# Fitting a nanobody to the helices of FliS

The starting design is a 113-residue nanobody, and the prediction cannot say with confidence how it sits on its target, the flagellar secretion chaperone FliS from Paenibacillaceae. All structures and binding effects here are computed, so experiments might show something different.

The FliS sequence: MIYSPYQKYQQAQAQTASKSKLLIMLYDGAIRFVKAGIEGIEERNYEKANNNLCKAQAIIHELISSLNFDYPISKELLTMYEYMLHCLIESNIRKNKEKAEEALEYIVDLRETWMQVTKMPGAVGEA

The starting nanobody: QVQLVESGGGLVQPGRSLRLSCAASGYTGTLRPVAWYRQAPGKQRELVASISRFGLAVYADSVKGRFTISRDNGKNTVYLQMNSLKPEDTAVYYCNVPRYDYWGQGTQVTVSS

Structure prediction before any mutation:
Amino acid sequence: MIYSPYQKYQQAQAQTASKSKLLIMLYDGAIRFVKAGIEGIEERNYEKANNNLCKAQAIIHELISSLNFDYPISKELLTMYEYMLHCLIESNIRKNKEKAEEALEYIVDLRETWMQVTKMPGAVGEA
Amino acid sequence: QVQLVESGGGLVQPGRSLRLSCAASGYTGTLRPVAWYRQAPGKQRELVASISRFGLAVYADSVKGRFTISRDNGKNTVYLQMNSLKPEDTAVYYCNVPRYDYWGQGTQVTVSS
């Protein structure tokens, strides 16, 4: 039985992606879904709002599940992620765009912070 | 219309501490992420620490464990506590709001015998 070199090459490429780059991609996805959810609320298209706000929540759950608590920053991130989930859930239940906008502010703030980390000498993504 | 004013720099001996402040004026609302940069003579400006609007702090490896960034939202002020200072920390320190590219004038920190 012959192991495929192509699969090994693809696995190596995936493993070389920086943690900060992967985090930024997740934050960008969450931002897009929260914005589309807000649009759904404004349009009174509650199927659009529900679908997109749930997708944003799913990304936040992935962020929580990937936390490494060997790093002190992860406890602060968990607290922030849990609050963002609270905001997204409340927004979807009550169709209250202000709560979704509050969550969006947190996601944008975190994305901007991780962008700064990529500029630091010797810095690597954590959490 | 927004002005950033750094203060707290000076000449200190190795192993001592300084606390830098970055006060914002002309600004309403909560400060965006604020960063501290430094530029040593003949070197490129480098990012030292950043603090998010909601208090998440990140640090360059060269200062981790020695420097602490913090903020006081009531005063629109960001601080950099610099402990265990080394000669290689000698630089002009600038505060910056990356979102809007606002910069202060800088404050000199010199660590020398």
């Amino acid at each position: 039985m012959i192991y495929s070199p192509y699969q090994k090459y693809q696995q190596a490429q995936a493993q070389t992606a920086s943690k900060s780059k992967l985090l930024i991609m997740l934050y960008d996805g969450a931002i897009r879904f929260v914005k589309a959810g807000i649009e759904g609320i404004e349009e009174r298209n509650y199927e659009k709002a529900n679908n997109n706000l749930c997708k944003a929540q799913a990304i936040i759950h992935e962020l929580i599940s990937s936390l490494n608590f060997d790093y002190p920053i992860s406890k602060e991130l968990l607290t922030m992620y849990e609050y963002m989930l609270h905001c997204l859930i409340e927004s979807n239940i009550r169709k209250n765009k202000e709560k979704a906008e509050e969550a969006l502010e947190y996601i944008v703030d975190l994305r901007e912070t991780w962008m700064q980390v990529t500029k630091m000498p010797g810095a690597v993504g954590e959490a | 219309q927004v002005q950033l004013v750094e203060s707290g720099g000076g000449l200190v001996q190795p192993g001592r501490s300084l606390r830098l402040s970055c006060a914002a004026s002309g600004y309403t609302g909560t400060l965006r992420p604020v960063a501290w940069y430094r530029q040593a003579p003949g070197k490129q400006r480098e990012l030292v620490a950043s603090i998010s609007r909601f208090g998440l702090a990140v640090y360059a490896d060269s200062v981790k464990g020695r420097f602490t960034i913090s903020r006081d939202n009531g005063k629109n002020t960001v601080y950099l506590q610099m402990n265990s200072l080394k000669p290689e920390d000698t630089a002009v320190y600038y505060c910056n709001v990356p979102r809007y590219d606002y910069w202060g004038q800088g404050t000199q920190v010199t660590v020398s015998s």

Residues are numbered sequentially along each chain, with no antibody numbering scheme. Each round mutates the working design, meaning the best one so far, and is judged against it.

## The CDR2 and CDR3 loops

Does F54A, in the nanobody's CDR2, make it a weaker binder of FliS? Yes, it is predicted to be weaker. Alanine gives up a whole aromatic ring, but neither design has a reliable placement, so no particular lost contact can be blamed.

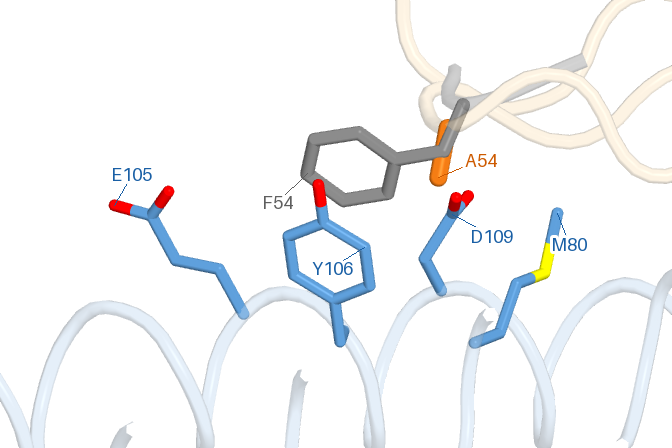
F54A near FliS M80, E105, Y106 and D109, with the old side chain in gray, the new one in orange and target residues in blue. Dashes in these pictures mark polar contacts in a single prediction; the text follows the consensus of the predictions, so the two can differ.

How does F54W, with a larger ring at the same spot, compare with the working design? Its predicted affinity falls short. The binding position remains uncertain, leaving no trustworthy contacts to explain why.

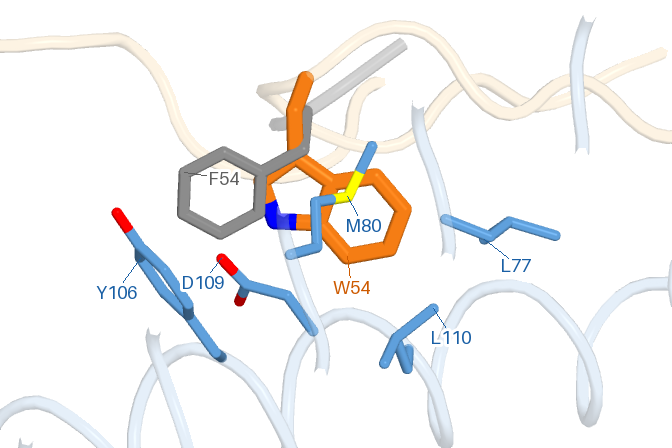
F54W near FliS L77, M80, Y106, D109 and L110, with the old binder laid onto the new pose.

Does P98I, in CDR3, give FliS a stronger partner? No, the prediction is for a weaker one. Isoleucine lifts proline's restraint on the backbone and may loosen the loop, though without a settled complex that is a guess.

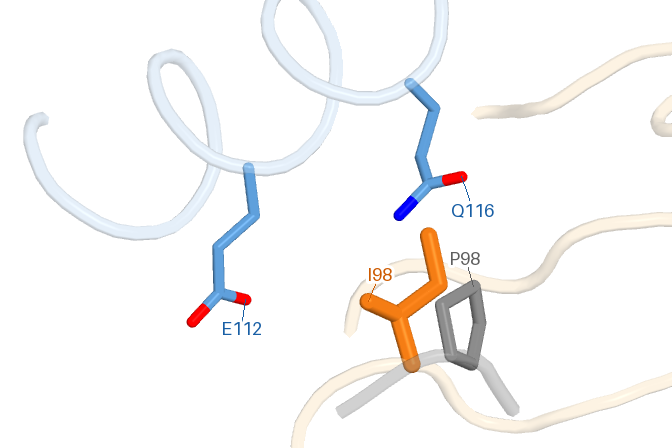
P98I beside FliS E112 and Q116.

Would the nanobody bind better or worse after S52T in CDR2? Worse, as modelled. Threonine keeps the hydroxyl and adds a methyl group, but the docking is again too uncertain to supply a reason. The starting sequence remains the working design.

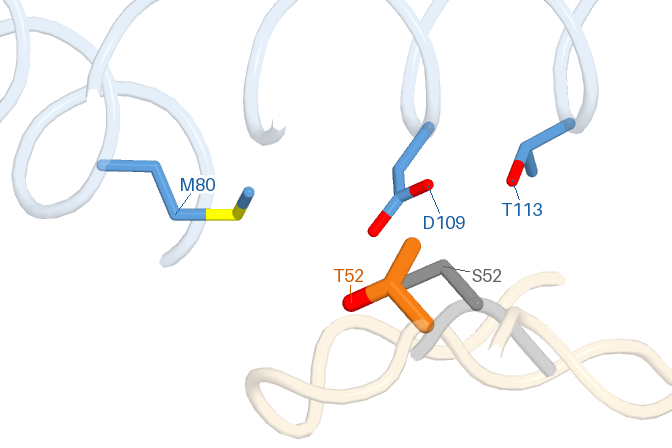
S52T with FliS M80, D109 and T113.

## CDR1 and the charged side chains

Does the CDR1 variant P33R bind less well than the working design? No, it is predicted to bind far better, and the nanobody now takes a definite position. Its R33 forms a salt bridge with FliS D109, hydrogen bonds to that residue's backbone and to T113, and lies against E112, T113 and Q116. A long, positive side chain plausibly suits this acidic, polar stretch of helix. P33R is carried forward.

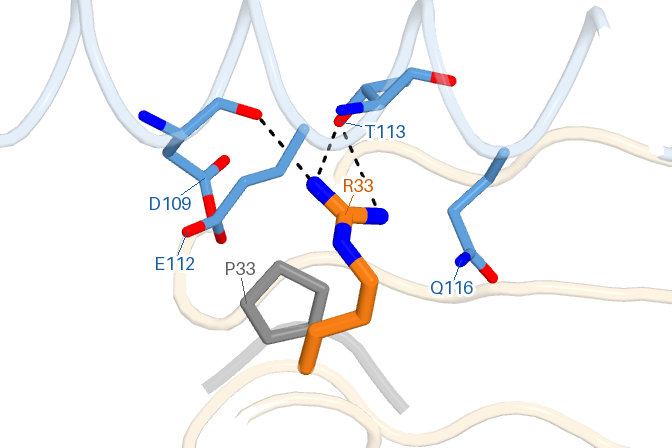
P33R among FliS D109, E112, T113 and Q116.

Does R53L, in CDR2, weaken binding? Yes, by a large predicted margin. The nanobody's R53 makes a salt bridge with FliS E105, which leucine cannot do, and the variant has no dependable placement. That charge pair probably helps hold the loop on the helix.

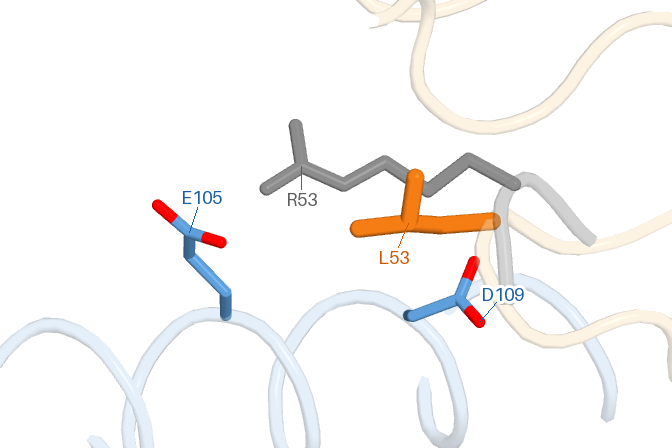
R53L next to FliS E105 and D109.

How does R99N, in CDR3, measure up in affinity? It closely matches the working design in the prediction. Neither arginine nor asparagine keeps a lasting contact with FliS in this design, which may be why the charge matters so little. R99 stays.

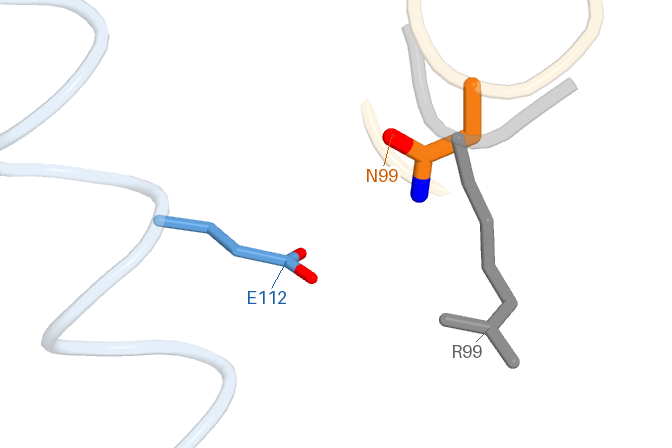
R99N shown with FliS E112.

## Along CDR2 and the neighbouring loops

Do F54M in CDR2 and D101E in CDR3 together give FliS a stronger partner? No, a far weaker one is predicted. The nanobody's F54 rests against FliS E105, Y106 and D109, and methionine keeps those neighbours while also reaching M80. Binder position 101 has no persistent contact in either form. The contacts do not explain the drop, and neither mutation can be singled out.

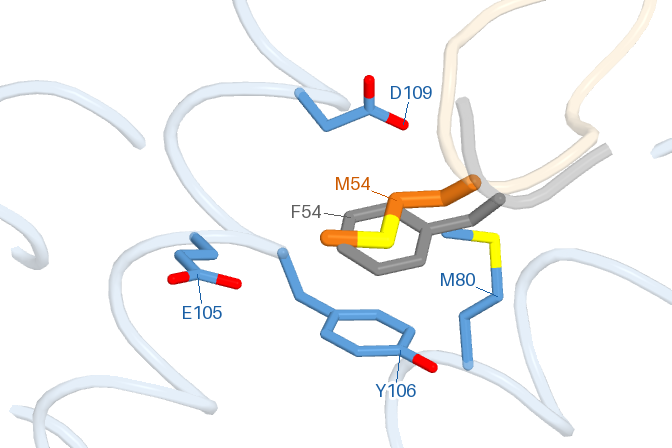
F54M against FliS M80, E105, Y106 and D109.

Would binding be better or worse with F54N and Y59F, both in CDR2? Much worse, by the prediction, which can no longer place the nanobody. Asparagine replaces the packed ring with a small polar group, while phenylalanine takes the hydroxyl from a residue that only grazes FliS M120. The ring looks like the greater loss, but the pair cannot prove it.

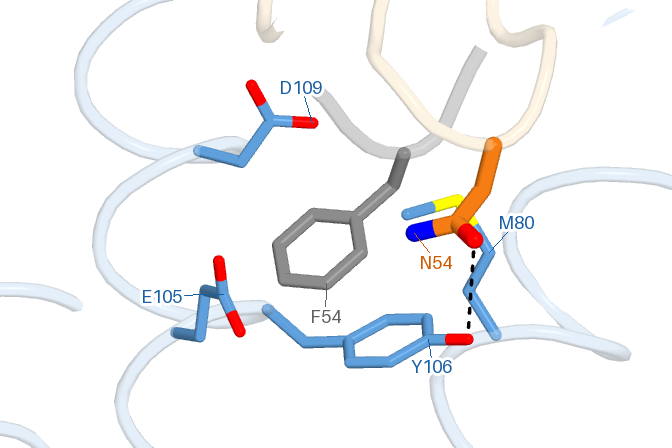
F54N with FliS M80, E105, Y106 and D109.

Does the V58W variant hold FliS less well? Yes, it is expected to bind far less well. The nanobody's V58, in CDR2, nestles against FliS T113, V117 and M120, and with tryptophan the complex becomes uncertain. The bulky ring may be too much for a spot that valine already fills.

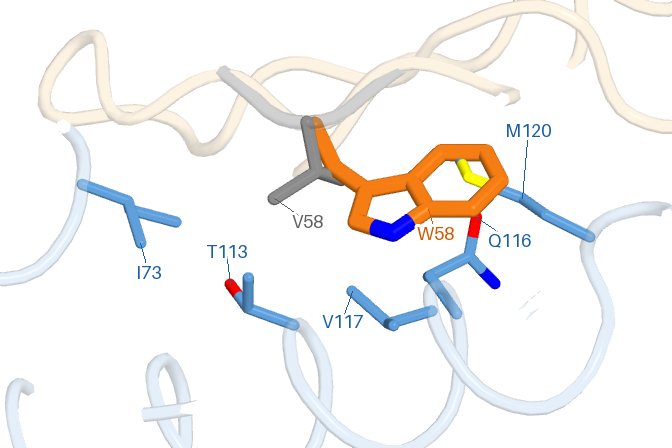
V58W near FliS I73, T113, Q116, V117 and M120, with the variant laid onto the earlier design's pose.

Does pairing R33P in CDR1 with S50I in CDR2 make a weaker binder? No, a stronger one is predicted. The restored proline gives up arginine's salt bridge and hydrogen bonds and touches only FliS E112. At binder position 50, serine's hydrogen bond to FliS Q116 goes, while isoleucine packs against both Q116 and T113.

Other CDR2 contacts shift too. The nanobody's S52 now touches FliS T113, its F54 backbone hydrogen bonds to FliS D109, and its L56 trades FliS T113 for W114. Its V58 loses touch with FliS T113 and M120.

Both mutations are carried forward. Since R33P undoes the earlier change, the working design now differs from the start only by S50I, which earns the credit for the gain over the start. Its branched, nonpolar side chain may seat CDR2 more snugly on the helix.

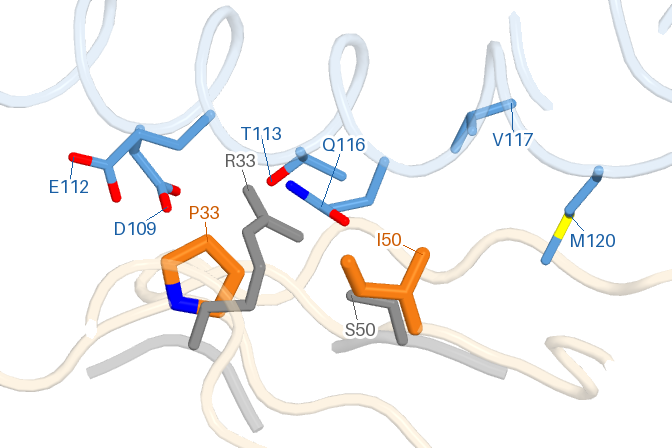
R33P and S50I with FliS D109, E112, T113, Q116, V117 and M120.

## The acidic helix face and the nonpolar patch beside it

How does a variant with S52K and F54Y compare with this working design? It falls far short in predicted affinity and has no well-defined position on FliS. Beforehand, the nanobody's S52 and the backbone of its F54 both hydrogen bond to FliS D109. Lysine could be too long for serine's place despite its complementary charge, or tyrosine's hydroxyl could crowd the ring's site.

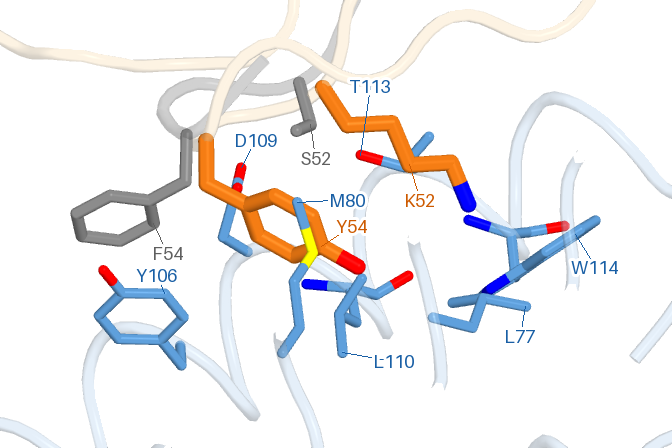
S52K and F54Y near FliS M80, Y106, D109, T113 and W114, with the variant laid onto the earlier design's pose.

Does FliS get a stronger partner from F54M with L56F? No, a weaker one, as computed. Methionine keeps the contacts of the nanobody's F54, including the backbone hydrogen bond. Its L56 sits in a nonpolar patch formed by FliS I73, L77, M80 and W114, and phenylalanine adds E76 and L110 to those. Touching more residues need not mean fitting better, and these contacts leave the decline unexplained.

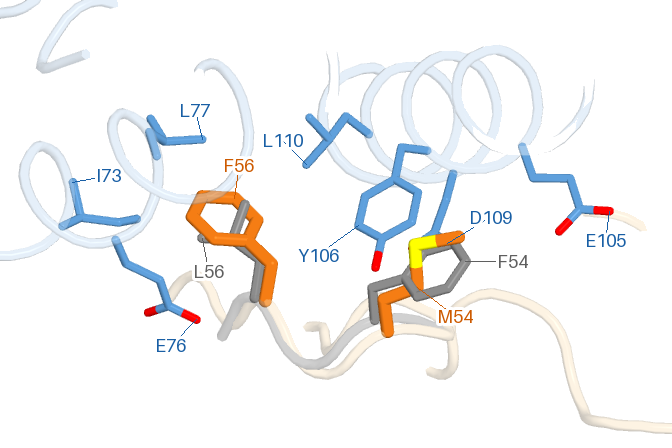
F54M and L56F with FliS I73, E76, L77, E105, Y106, D109 and L110.

Would R32H in CDR1 plus R99N in CDR3 leave binding better or worse? Far worse, according to the prediction. In the working design, both arginines form salt bridges with FliS E112. Histidine makes no stable contact and asparagine only brushes E112, although the nanobody's L56 picks up FliS L110. Losing the charge pairing is the likely cost. R99N made little difference earlier, but R99 had no steady partner then, so the blame cannot be assigned to R32H alone.

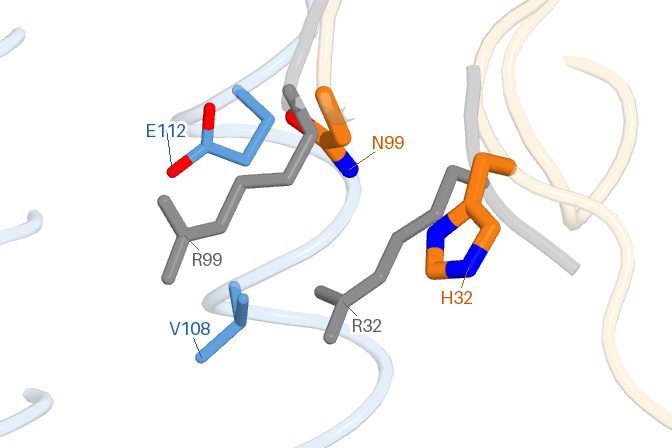
R32H and R99N beside FliS V108 and E112.

Does a variant carrying F54W and V58T bind less well? Yes, far less well in the model, and its placement becomes unreliable. Tryptophan enlarges the ring lying against FliS E105, Y106 and D109, while threonine puts a hydroxyl where valine meets the nonpolar FliS W114 and V117. Either could spoil the fit.

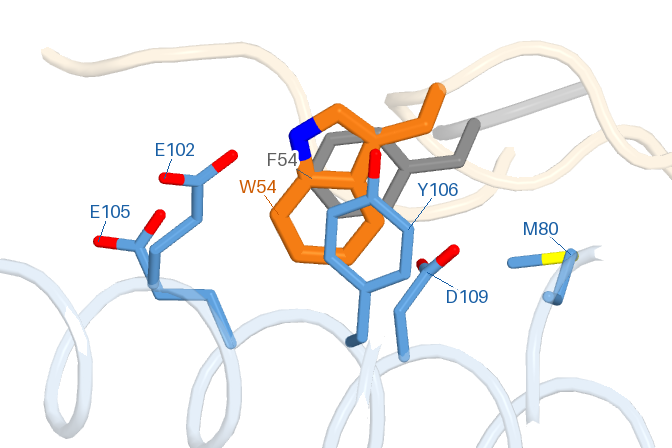
F54W with FliS M80, E102, E105, Y106 and D109.

Do R32P and L56G make the nanobody a weaker binder? Yes, it is predicted to be much weaker, with no clear binding position. Proline cannot supply the salt bridge to FliS E112, and glycine leaves no side chain for the patch around FliS L77 and W114. Both can also alter loop shape, and their effects cannot be separated here.

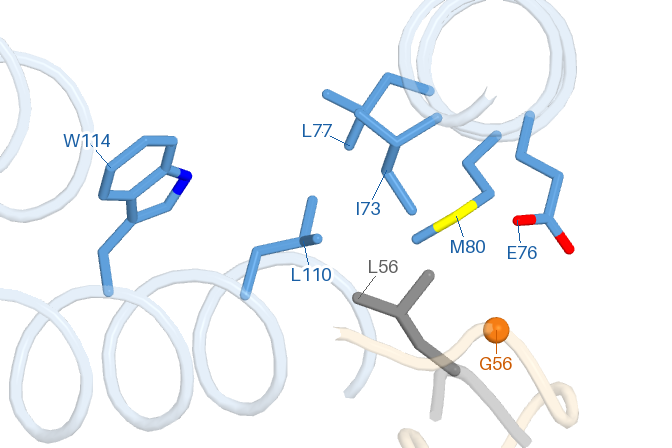
L56G facing FliS I73, E76, L77, M80, L110 and W114.

## The whole interface

The best design overall comes from the round pairing R33P with S50I. It amounts to the starting nanobody plus S50I, has a confidently modelled interface, and is predicted to bind far better than the start.

Its sequence: QVQLVESGGGLVQPGRSLRLSCAASGYTGTLRPVAWYRQAPGKQRELVAIISRFGLAVYADSVKGRFTISRDNGKNTVYLQMNSLKPEDTAVYYCNVPRYDYWGQGTQVTVSS

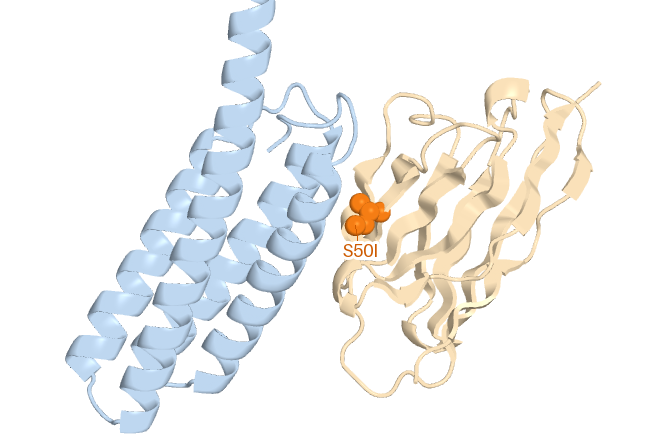
The whole final complex, with FliS in pale blue, the nanobody in pale orange and the S50I side chain as orange spheres.

The predictions favor a binder that lays CDR2 along the FliS helix running through E105 to V117. They prefer isoleucine to serine at binder position 50, against FliS T113 and Q116. The binder's L56 covers the nonpolar patch of FliS I73, L77, M80 and W114, and its compact V58 meets W114 and V117. At binder position 54, phenylalanine is favored: every variant replacing it fares worse, though most carry another mutation too.

Around that packing, the predictions favor partners for the target's acidic residues. The binder's small S52 and the backbones of R53 and F54 hydrogen bond to FliS D109, its R53 pairs with FliS E105, and its R32 and R99 pair with FliS E112. Arginine at binder position 33 helps greatly alongside S50, but is untested alongside I50. The framework contacts, L47 against FliS Q116 and M120 and K64 paired with FliS E126, also remain untested by mutation.

The clearest changes to avoid, by these predictions, are swapping the binder's R53 for a nonpolar residue and putting a bulky ring at position 58. Paired mutations also caution against removing both arginines facing FliS E112, lengthening the binder's S52, or moving away from medium-sized nonpolar side chains at its positions 56 and 58.